# Nanobody substitutions against a plasmid stabilization protein

The target is a plasmid stabilization protein from unclassified Elusimicrobiota.

Target sequence: MRIRYLTSFTRTFEYLSQQEQTKTADTISELVNFLDKKTHPSKGLGVKKLRKNLYEVRVNIKTRILFKILPDLIAFVIIGSHDEIKRYLNNL

Starting nanobody, numbered sequentially along the chain: QVQLVESGGGSVQAGGSLRLSCAASGYVYGLLVMGWFRQAPGKEREGVAALRLILGTTYYADSVKGRFTVSLDNAKNTVYLQMNSLKPEDTALYYCAATRGVINNVLPPSNYQYWGQGTQVTVSA

Predicted starting complex, target first:
């Protein structure tokens, strides 16, 4: 399984606090481990399908990661609040 | 667990070039920083170069700036150290290291969780 961090993700990651960056990295590790083993995400992981190939995973109560699942690739798109992700999706 | 394997070391004359590789395997996702370190006989291990994996930012010790370049191949989970204009004082055992921690200073060895076994670089006058 390959991963890619889009520029939009890197930009939003950069402005997170150190604590949020650590939680985000932990979430990414847990998510990719589940997807690489081809298991369904656990209830504690908080994955939600938004549309074809497009998902979000919860980092904490107010912060989520938008990502795509493509053949042999996970692309991380943006990190933000529910409203920020919704706004991003409306501009697609 | 994360496994790090260095390769590409060897002997070269002063002014020469070498390219080191560090292949990462295991639970590599969530690593935040990878770096290159070196230790000459009788000296402390010192940071040489590092790269923030998500941000893409690179860092270099003053002694190697302009001569060494660190880069990443995401597809292979491999970090490279291109070493140009090598000097006898670059002779050392070179280590790859990685961490999941958020760290401000990326050059101190104490900030890294995972270590390779090292690859020898010898630069003759």
């Amino acid at each position: 399984m390959r991963i890619r961090y889009l520029t939009s993700f890197t930009r939003t990651f950069e402005y997170l606090s150190q604590q949020e960056q650590t939680k985000t990295a932990d979430t990414i590790s847990e998510l990719v481990n589940f997807l690489d083993k081809k298991t369904h995400p656990s209830k504690g992981l908080g994955v939600k399908k938004l549309r074809k190939n497009l998902y979000e995973v919860r980092v904490n109560i107010k912060t989520r990661i938008l990502f795509k699942i493509l053949p042999d690739l996970i692309a991380f798109v943006i990190i933000g609040s529910h409203d920020e992700i919704k706004r991003y999706l409306n501009n697609l | 667990q994360v496994q790090l394997v260095e390769s590409g070391g060897g002997s070269v004359q002063a002014g020469g070039s070498l390219r080191l590789s560090c292949a990462a395997s295991g639970y590599v996702y969530g690593l935040l920083v990878m770096g290159w370190f070196r230790q000459a006989p009788g000296k402390e291990r010192e940071g040489v170069a590092a790269l923030r994996l998500i941000l893409g930012t690179t860092y270099y010790a003053d002694s190697v700036k302009g001569r060494f370049t660190v880069s990443l191949d995401n597809a292979k989970n491999t970090v490279y150290l291109q070493m140009n204009s090598l000097k006898p004082e670059d002779t050392a055992l070179y280590y790859c290291a990685a961490t999941r921690g958020v760290i401000n200073n990326v050059l101190p060895p104490s900030n890294y969780q995972y270590w390779g076994q090292g690859t020898q670089v010898t630069v003759s006058a």

All structures and binding effects here come from computation rather than measurement.

## CDR3 beside target Thr22

For the binder carrying p.Gly101Asn + p.Val102Gly, predicted association with the target is favored over the starting design. Binder Val102 rests against target Gln18, Gln21 and Thr22; Gly102 trades that packing for a backbone hydrogen bond to Thr22, which binder Asn101 also grazes. Binder Tyr27 and Leu32 gain contacts too, so removing the valine may let the nanobody settle closer. Both substitutions carry forward.

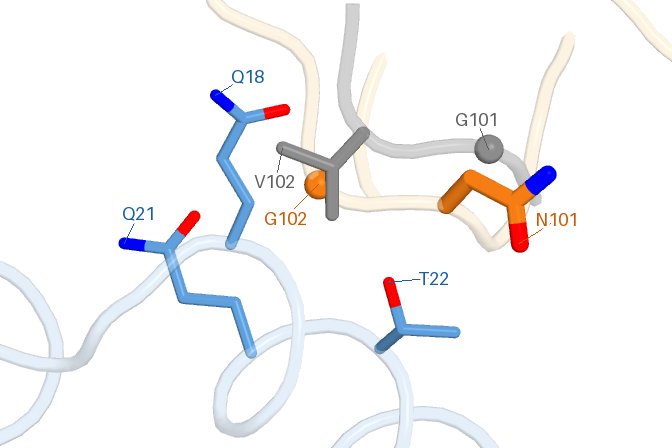
The p.Gly101Asn + p.Val102Gly substitutions, with old side chains gray, new ones orange, and target Gln18, Gln21 and Thr22 blue. Each close-up shows one of several predicted models, with close polar atoms joined by dashes; the text follows the consensus of the predictions, so the two can differ.

## CDR1 along the target helix

Carrying p.Tyr29Ser + p.Leu32Pro, the binder is severely impaired in predicted binding relative to the best design so far. Binder Tyr29 hydrogen-bonds to the target Met1 backbone and covers target Ile3 and Val32, while binder Leu32 meets target Phe13, Gln21 and Ala25. The mutant cannot be placed reliably, so lost packing is only a plausible cause.

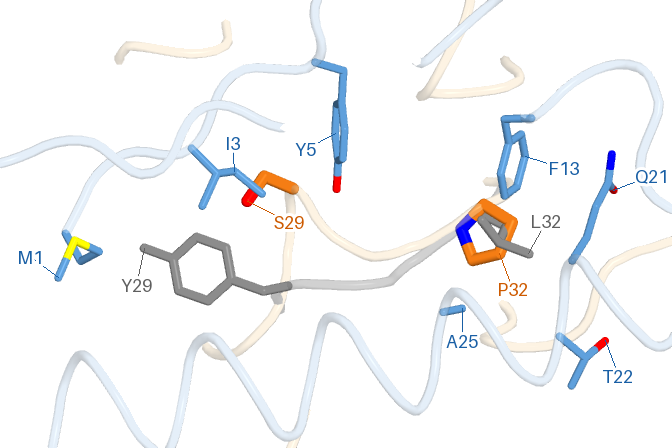
The p.Tyr29Ser + p.Leu32Pro substitutions overlaid on the earlier pose, near target Met1, Ile3, Phe13 and Ala25.

The p.Tyr29Gly + p.Gly30Tyr + p.Arg100Ala mutant is modelled as a much weaker binder than the best design so far. It removes the binder's Tyr29 ring and the Arg100 side chain, which hydrogen-bonds to target Ser29. Binder Tyr30 might also crowd the helix, but its placement is uncertain.

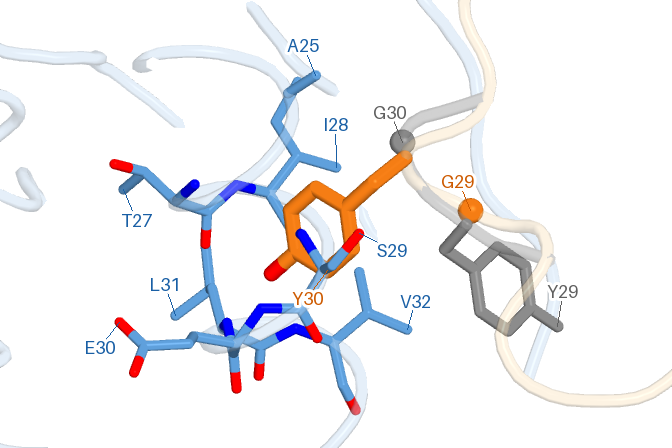
The p.Tyr29Gly + p.Gly30Tyr substitutions overlaid on the earlier pose, near target Ala25, Ile28 and Ser29.

For this binder, p.Val28Thr + p.Gly30Ile + p.Leu32Ile helps predicted binding, and all three substitutions are kept. Where binder Gly30 only skims the surface, Ile30 nestles against target Ala25, Ile28 and Ser29 and makes a backbone hydrogen bond to Ser29, plausibly filling a hydrophobic gap. The backbone of binder Thr28 bonds to target Asn33, and binder Arg100 gains a salt bridge to target Asp26. In exchange, binder positions 27, 29 and 32 lose some contact.

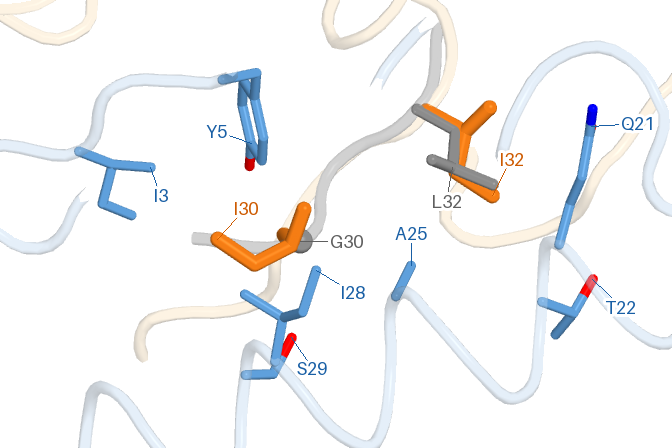
The p.Gly30Ile + p.Leu32Ile substitutions beside target Gln21, Ala25, Ile28 and Ser29.

## CDR1 and the CDR2 patch at target Phe13

The predictions make p.Ile30Ala + p.Leu55Lys + p.Gly102Ala a heavy loser against the best design so far. Binder Ala30 seems too short to replace the isoleucine's packing. Binder Lys55 forms a salt bridge with target Glu14 but gives up leucine's contact with target Thr10 and Phe13, and the new charge pair apparently cannot offset the combined losses.

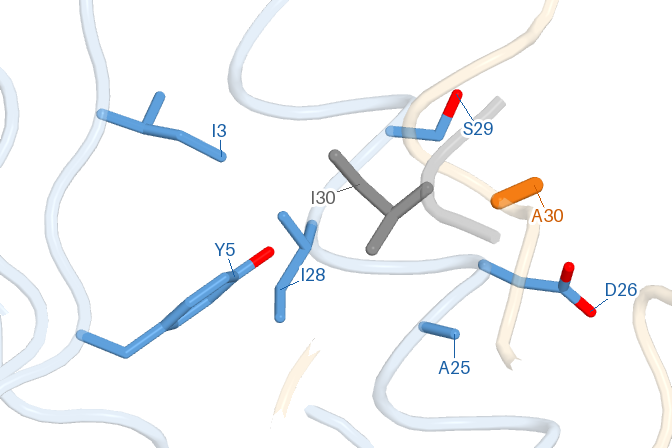
The p.Ile30Ala substitution beside target Ala25, Ile28 and Ser29.

With p.Thr28Ser + p.Tyr29Arg, computed association is disfavored relative to the best design so far. Binder position 28 loses its backbone hydrogen bond to target Asn33, perhaps because serine shapes the loop differently from branched threonine. Binder Arg29, like the tyrosine, only brushes target Ser29.

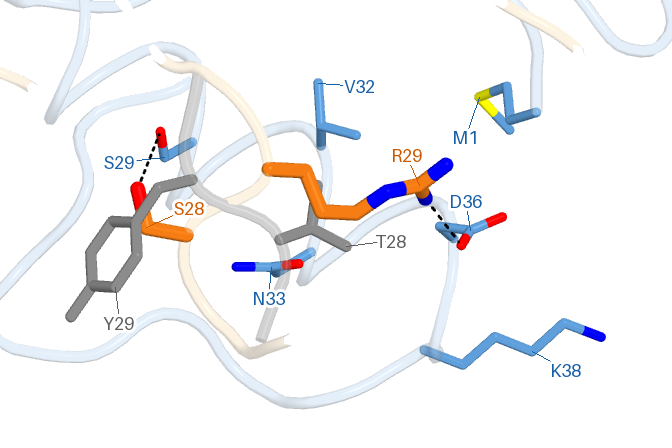
The p.Thr28Ser + p.Tyr29Arg substitutions near target Ser29, Val32 and Asn33.

Carrying p.Ile30Tyr + p.Leu55Pro + p.Ile103Tyr, the binder is greatly impaired in predicted binding relative to the best design so far. No dependable complex emerges. Replacing binder Ile30 and Leu55 probably disturbs both hydrophobic patches, and proline may also distort CDR2.

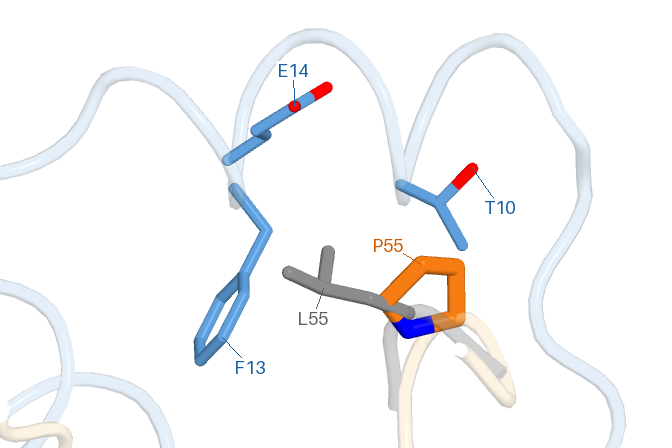
The p.Leu55Pro substitution overlaid on the earlier pose, with target Thr10, Phe13 and Glu14.

The p.Thr28Ile + p.Ile30Ser mutant is expected to be a weaker binder than the best design so far. Binder Ile28 loses the backbone bond to target Asn33, and small, polar Ser30 hardly reaches the helix. Binder Tyr29 returns to target Ile3 and Val32, apparently without compensating.

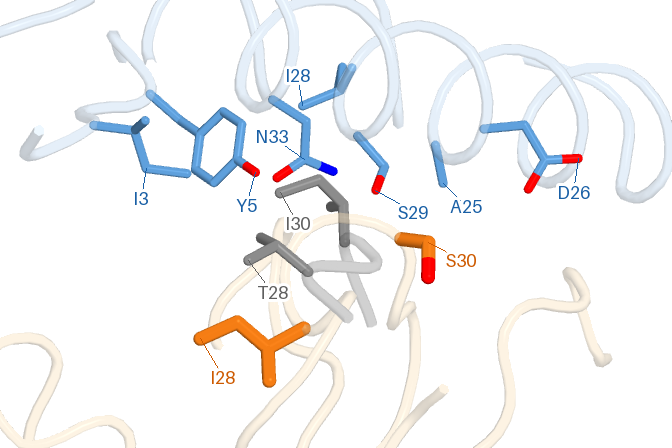
The p.Thr28Ile + p.Ile30Ser substitutions near target Ala25, Ile28, Ser29 and Asn33.

For this binder, p.Tyr29Ser + p.Ile32Leu is predicted to be roughly binding-neutral, and is not kept. Binder Leu32 adds target Phe13 to the isoleucine's contacts with Gln21 and Ala25. Binder position 29 is marginal before and after, suggesting that its ring matters little once Ile30 is seated.

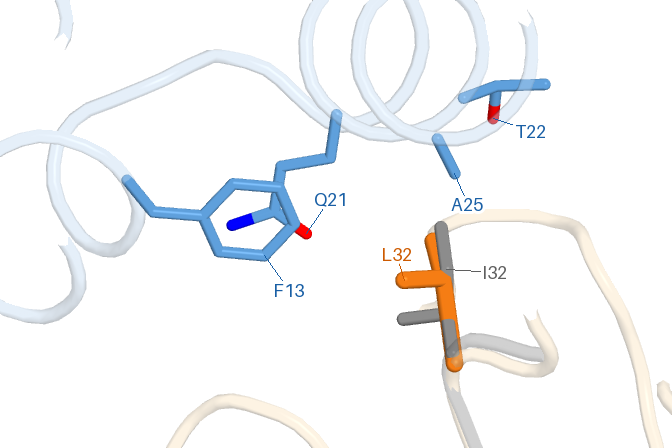
The p.Ile32Leu substitution beside target Phe13, Gln21 and Ala25.

Against the best design so far, p.Tyr29Asp + p.Leu55His is a predicted loser by a wide margin. More polar than leucine, binder His55 may suit the patch at target Thr10, Phe13 and Glu14 poorly. However, the mutant's position is unreliable, and the new charge at binder Asp29 could also contribute.

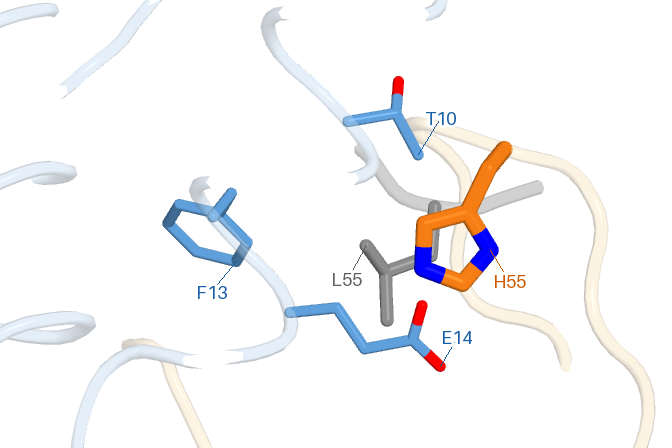
The p.Leu55His substitution beside target Thr10, Phe13 and Glu14.

## CDR3 around target Gln18

For the binder carrying p.Tyr27His + p.Gly102Ile, modelled association is strongly disfavored relative to the best design so far. Binder Ile102 replaces the backbone bond to target Thr22 with side-chain packing, much like the original valine, and binder His27 leaves target Asn33. The nanobody shifts and its Ile30 lifts off target Ala25 and Ile28, so bulk in CDR3 may unseat CDR1.

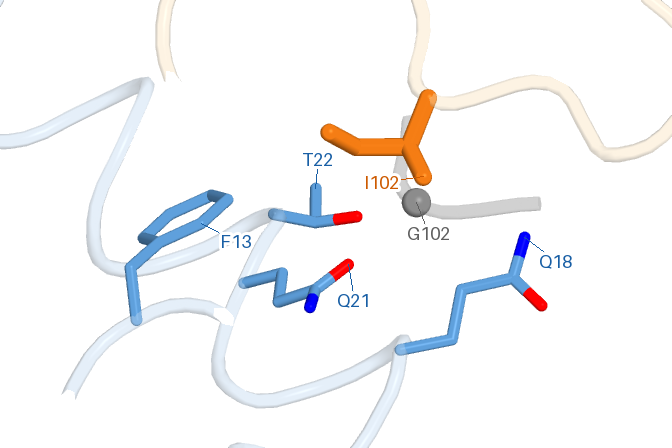
The p.Gly102Ile substitution beside target Gln18, Gln21 and Thr22.

Carrying p.Arg52Ser + p.Ile103Val + p.Asn104Arg, the binder is sharply impaired in computed binding relative to the best design so far. Binder Arg104 leans on target Gln18 as the asparagine does, while positions 52 and 103 contribute little contact. Yet binder Thr28 loses its hydrogen bond and Ile30 much of its packing, which the local changes do not explain.

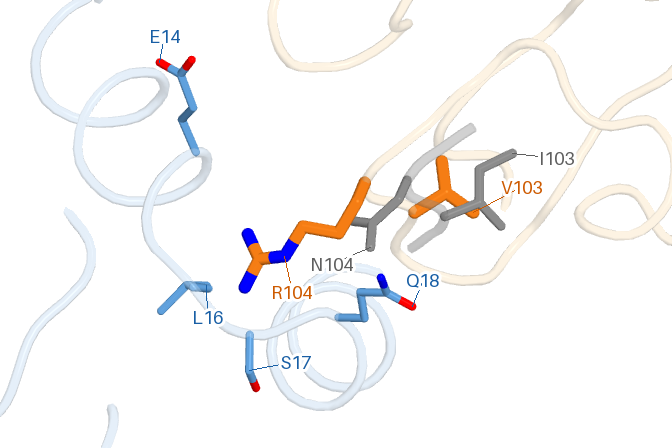
The p.Ile103Val + p.Asn104Arg substitutions near target Leu16, Ser17 and Gln18.

The p.Arg52Asn + p.Asn104Arg mutant is predicted to be a stronger binder than the best design so far, and replaces it. Binder Arg104 keeps the packing against target Gln18 and adds a backbone hydrogen bond to it, while binder Ile32 reaches target Phe13. Binder position 52 still lacks steady contact. The previous mutant also has Arg104, so any benefit appears to depend on the accompanying residues.

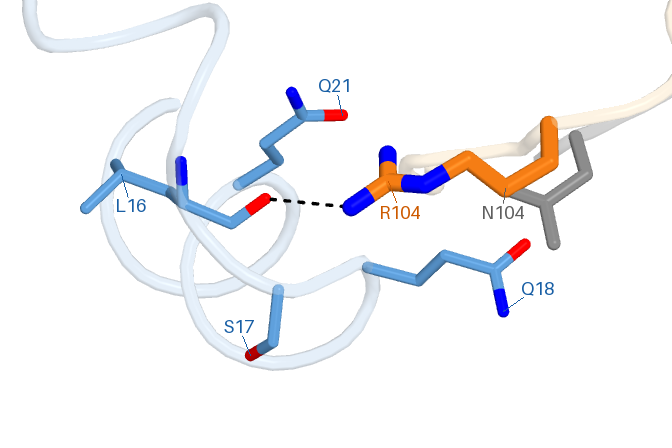
The p.Asn104Arg substitution beside target Ser17, Gln18 and Gln21.

## Binder position 30 and target Ile28

In the predictions, p.Thr28Ser + p.Ile30Arg + p.Gly102Thr loses heavily to the best design so far. No trustworthy pose is available to explain this. Binder Arg30 would bring charge toward hydrophobic target Ile28, and binder Thr102 would restore bulk near target Thr22.

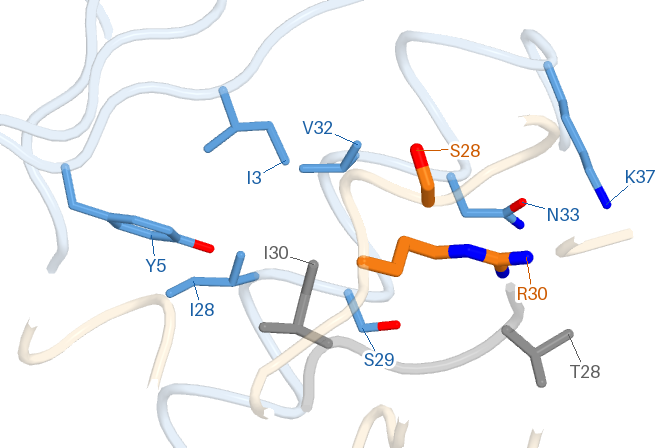
The p.Thr28Ser + p.Ile30Arg substitutions near target Ile28, Ser29 and Asn33.

With p.Ile30Phe + p.Arg104Lys, predicted association is strongly disfavored relative to the best design so far. Binder Phe30 makes only glancing contact with the helix, as does Lys104 with target Gln18. Although the substitutions preserve hydrophobicity and charge respectively, both positions lose their packing and backbone hydrogen bonds.

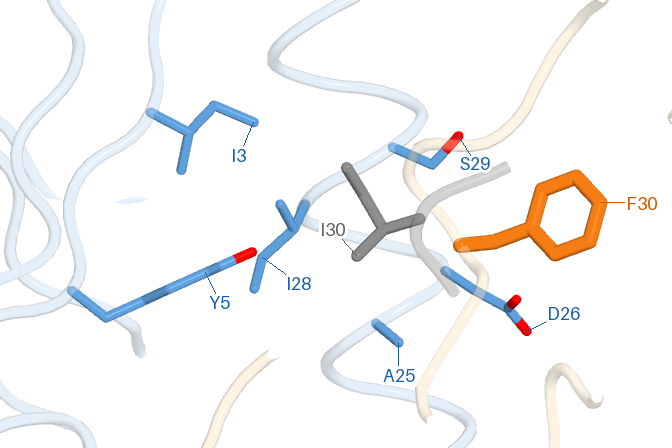
The p.Ile30Phe substitution beside target Ala25, Asp26, Ile28 and Ser29.

Carrying p.Ile30Phe + p.Leu53Glu, the binder is greatly impaired in modelled binding relative to the best design so far. Here binder Phe30 keeps the isoleucine's contacts and adds target Ile3, while binder Glu53 hydrogen-bonds to target Tyr5. However, binder Ile32 loses target Phe13 and Gln21. That loss, or the cost of partly burying a charge, may outweigh the additions.

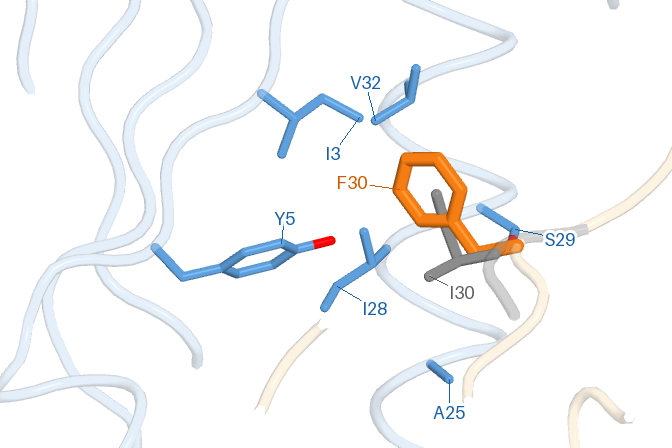
The p.Ile30Phe substitution beside target Ile3, Tyr5, Ile28 and Ser29.

The p.Tyr29Phe + p.Ile30Val mutant is about level with the best design so far in predicted binding, and is not adopted. Binder Val30 sits against target Ala25 and Ile28 and retains the backbone bond to target Ser29, suggesting that a compact, branched side chain suffices. Binder Phe29 stays peripheral.

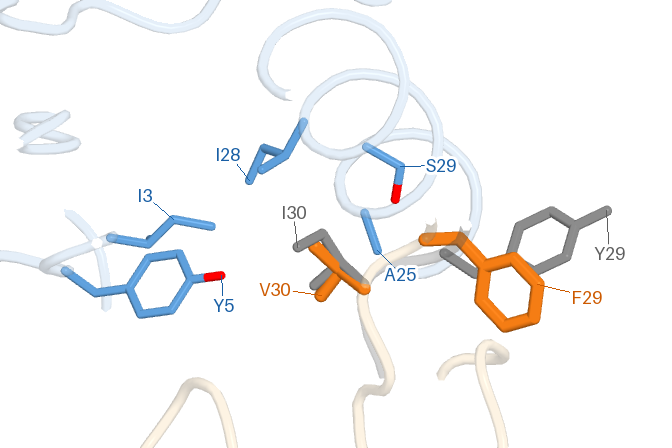
The p.Tyr29Phe + p.Ile30Val substitutions near target Ala25, Ile28 and Ser29.

## CDR3 at target Asp26 and Thr22

For this binder, p.Leu53Ile + p.Arg100Asn hinders predicted binding compared with the best design so far. Short, uncharged binder Asn100 cannot keep the salt bridge to target Asp26. This is the likelier cause, since binder position 53 only grazes target Tyr5 either way.

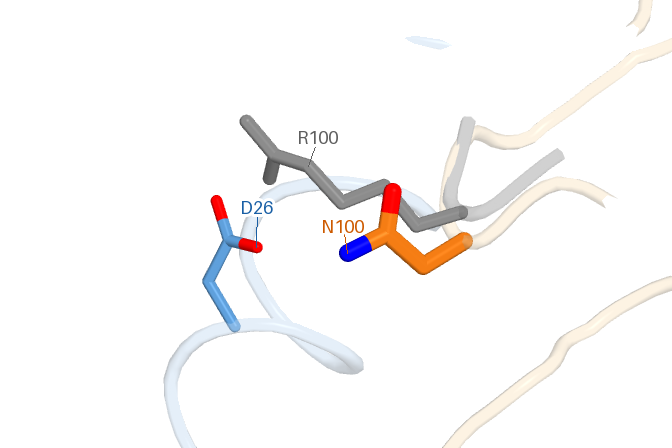
The p.Arg100Asn substitution beside target Asp26.

Against the best design so far, p.Tyr29Phe + p.Leu53Met + p.Asn101Asp comes out about neutral for predicted binding, and is not kept. Binder Phe29 and Met53 remain marginal. Binder Asp101 eases off target Thr22, and binder Ile32 loses target Phe13 and Gln21, so those contacts alone seem not to be decisive.

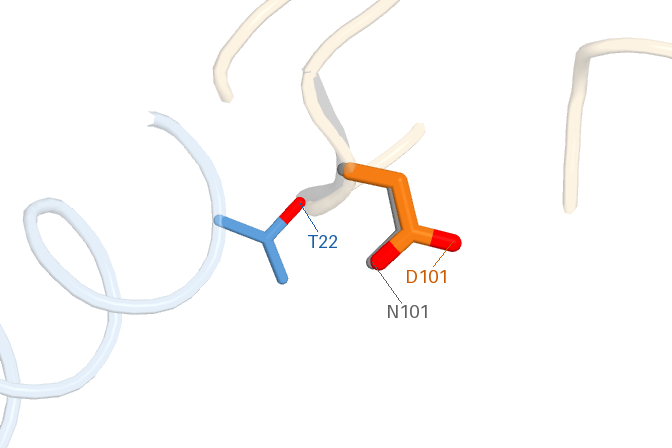
The p.Asn101Asp substitution beside target Thr22.

## The whole interface

The best design overall carries p.Val28Thr + p.Gly30Ile + p.Leu32Ile + p.Arg52Asn + p.Gly101Asn + p.Val102Gly + p.Asn104Arg. It is predicted to bind far better than the start, with a confidently modelled interface.

Final sequence: QVQLVESGGGSVQAGGSLRLSCAASGYTYILIVMGWFRQAPGKEREGVAALNLILGTTYYADSVKGRFTVSLDNAKNTVYLQMNSLKPEDTALYYCAATRNGIRNVLPPSNYQYWGQGTQVTVSA

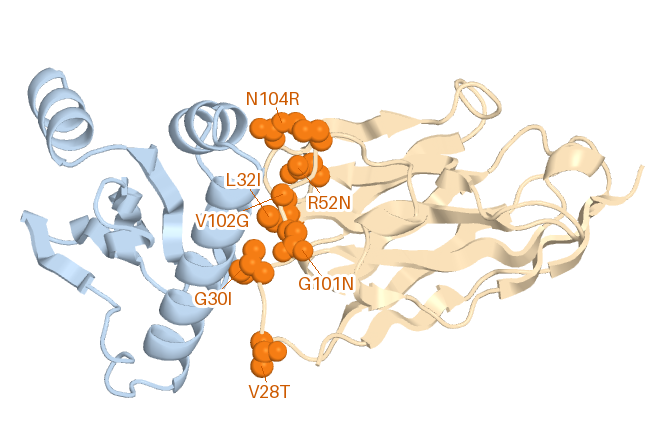
The final complex, with the target pale blue, the binder pale orange and side chains differing from the start as orange spheres.

The predictions favor aliphatic packing from CDR1 and CDR2 beside polar contacts from CDR3, although every mutant combines substitutions, so individual roles are inferred. Binder position 30 suits isoleucine or valine, facing target Ile28 with a backbone bond to target Ser29. Binder position 32 accepts isoleucine or leucine against target Ala25. Binder Leu55 and the unvaried Ile54 cover the patch around target Phe13.

In CDR3, the predictions favor Arg100 paired with target Asp26, Gly102 bonding through its backbone to target Thr22, and Arg104 on target Gln18 when accompanied by binder Asn52 and Ile103. With Ile30 present, binder position 29 tolerates serine or phenylalanine. The predictions disfavor binders with tiny, aromatic or charged residues at 30, lysine, histidine or proline at 55, or a side chain at 102.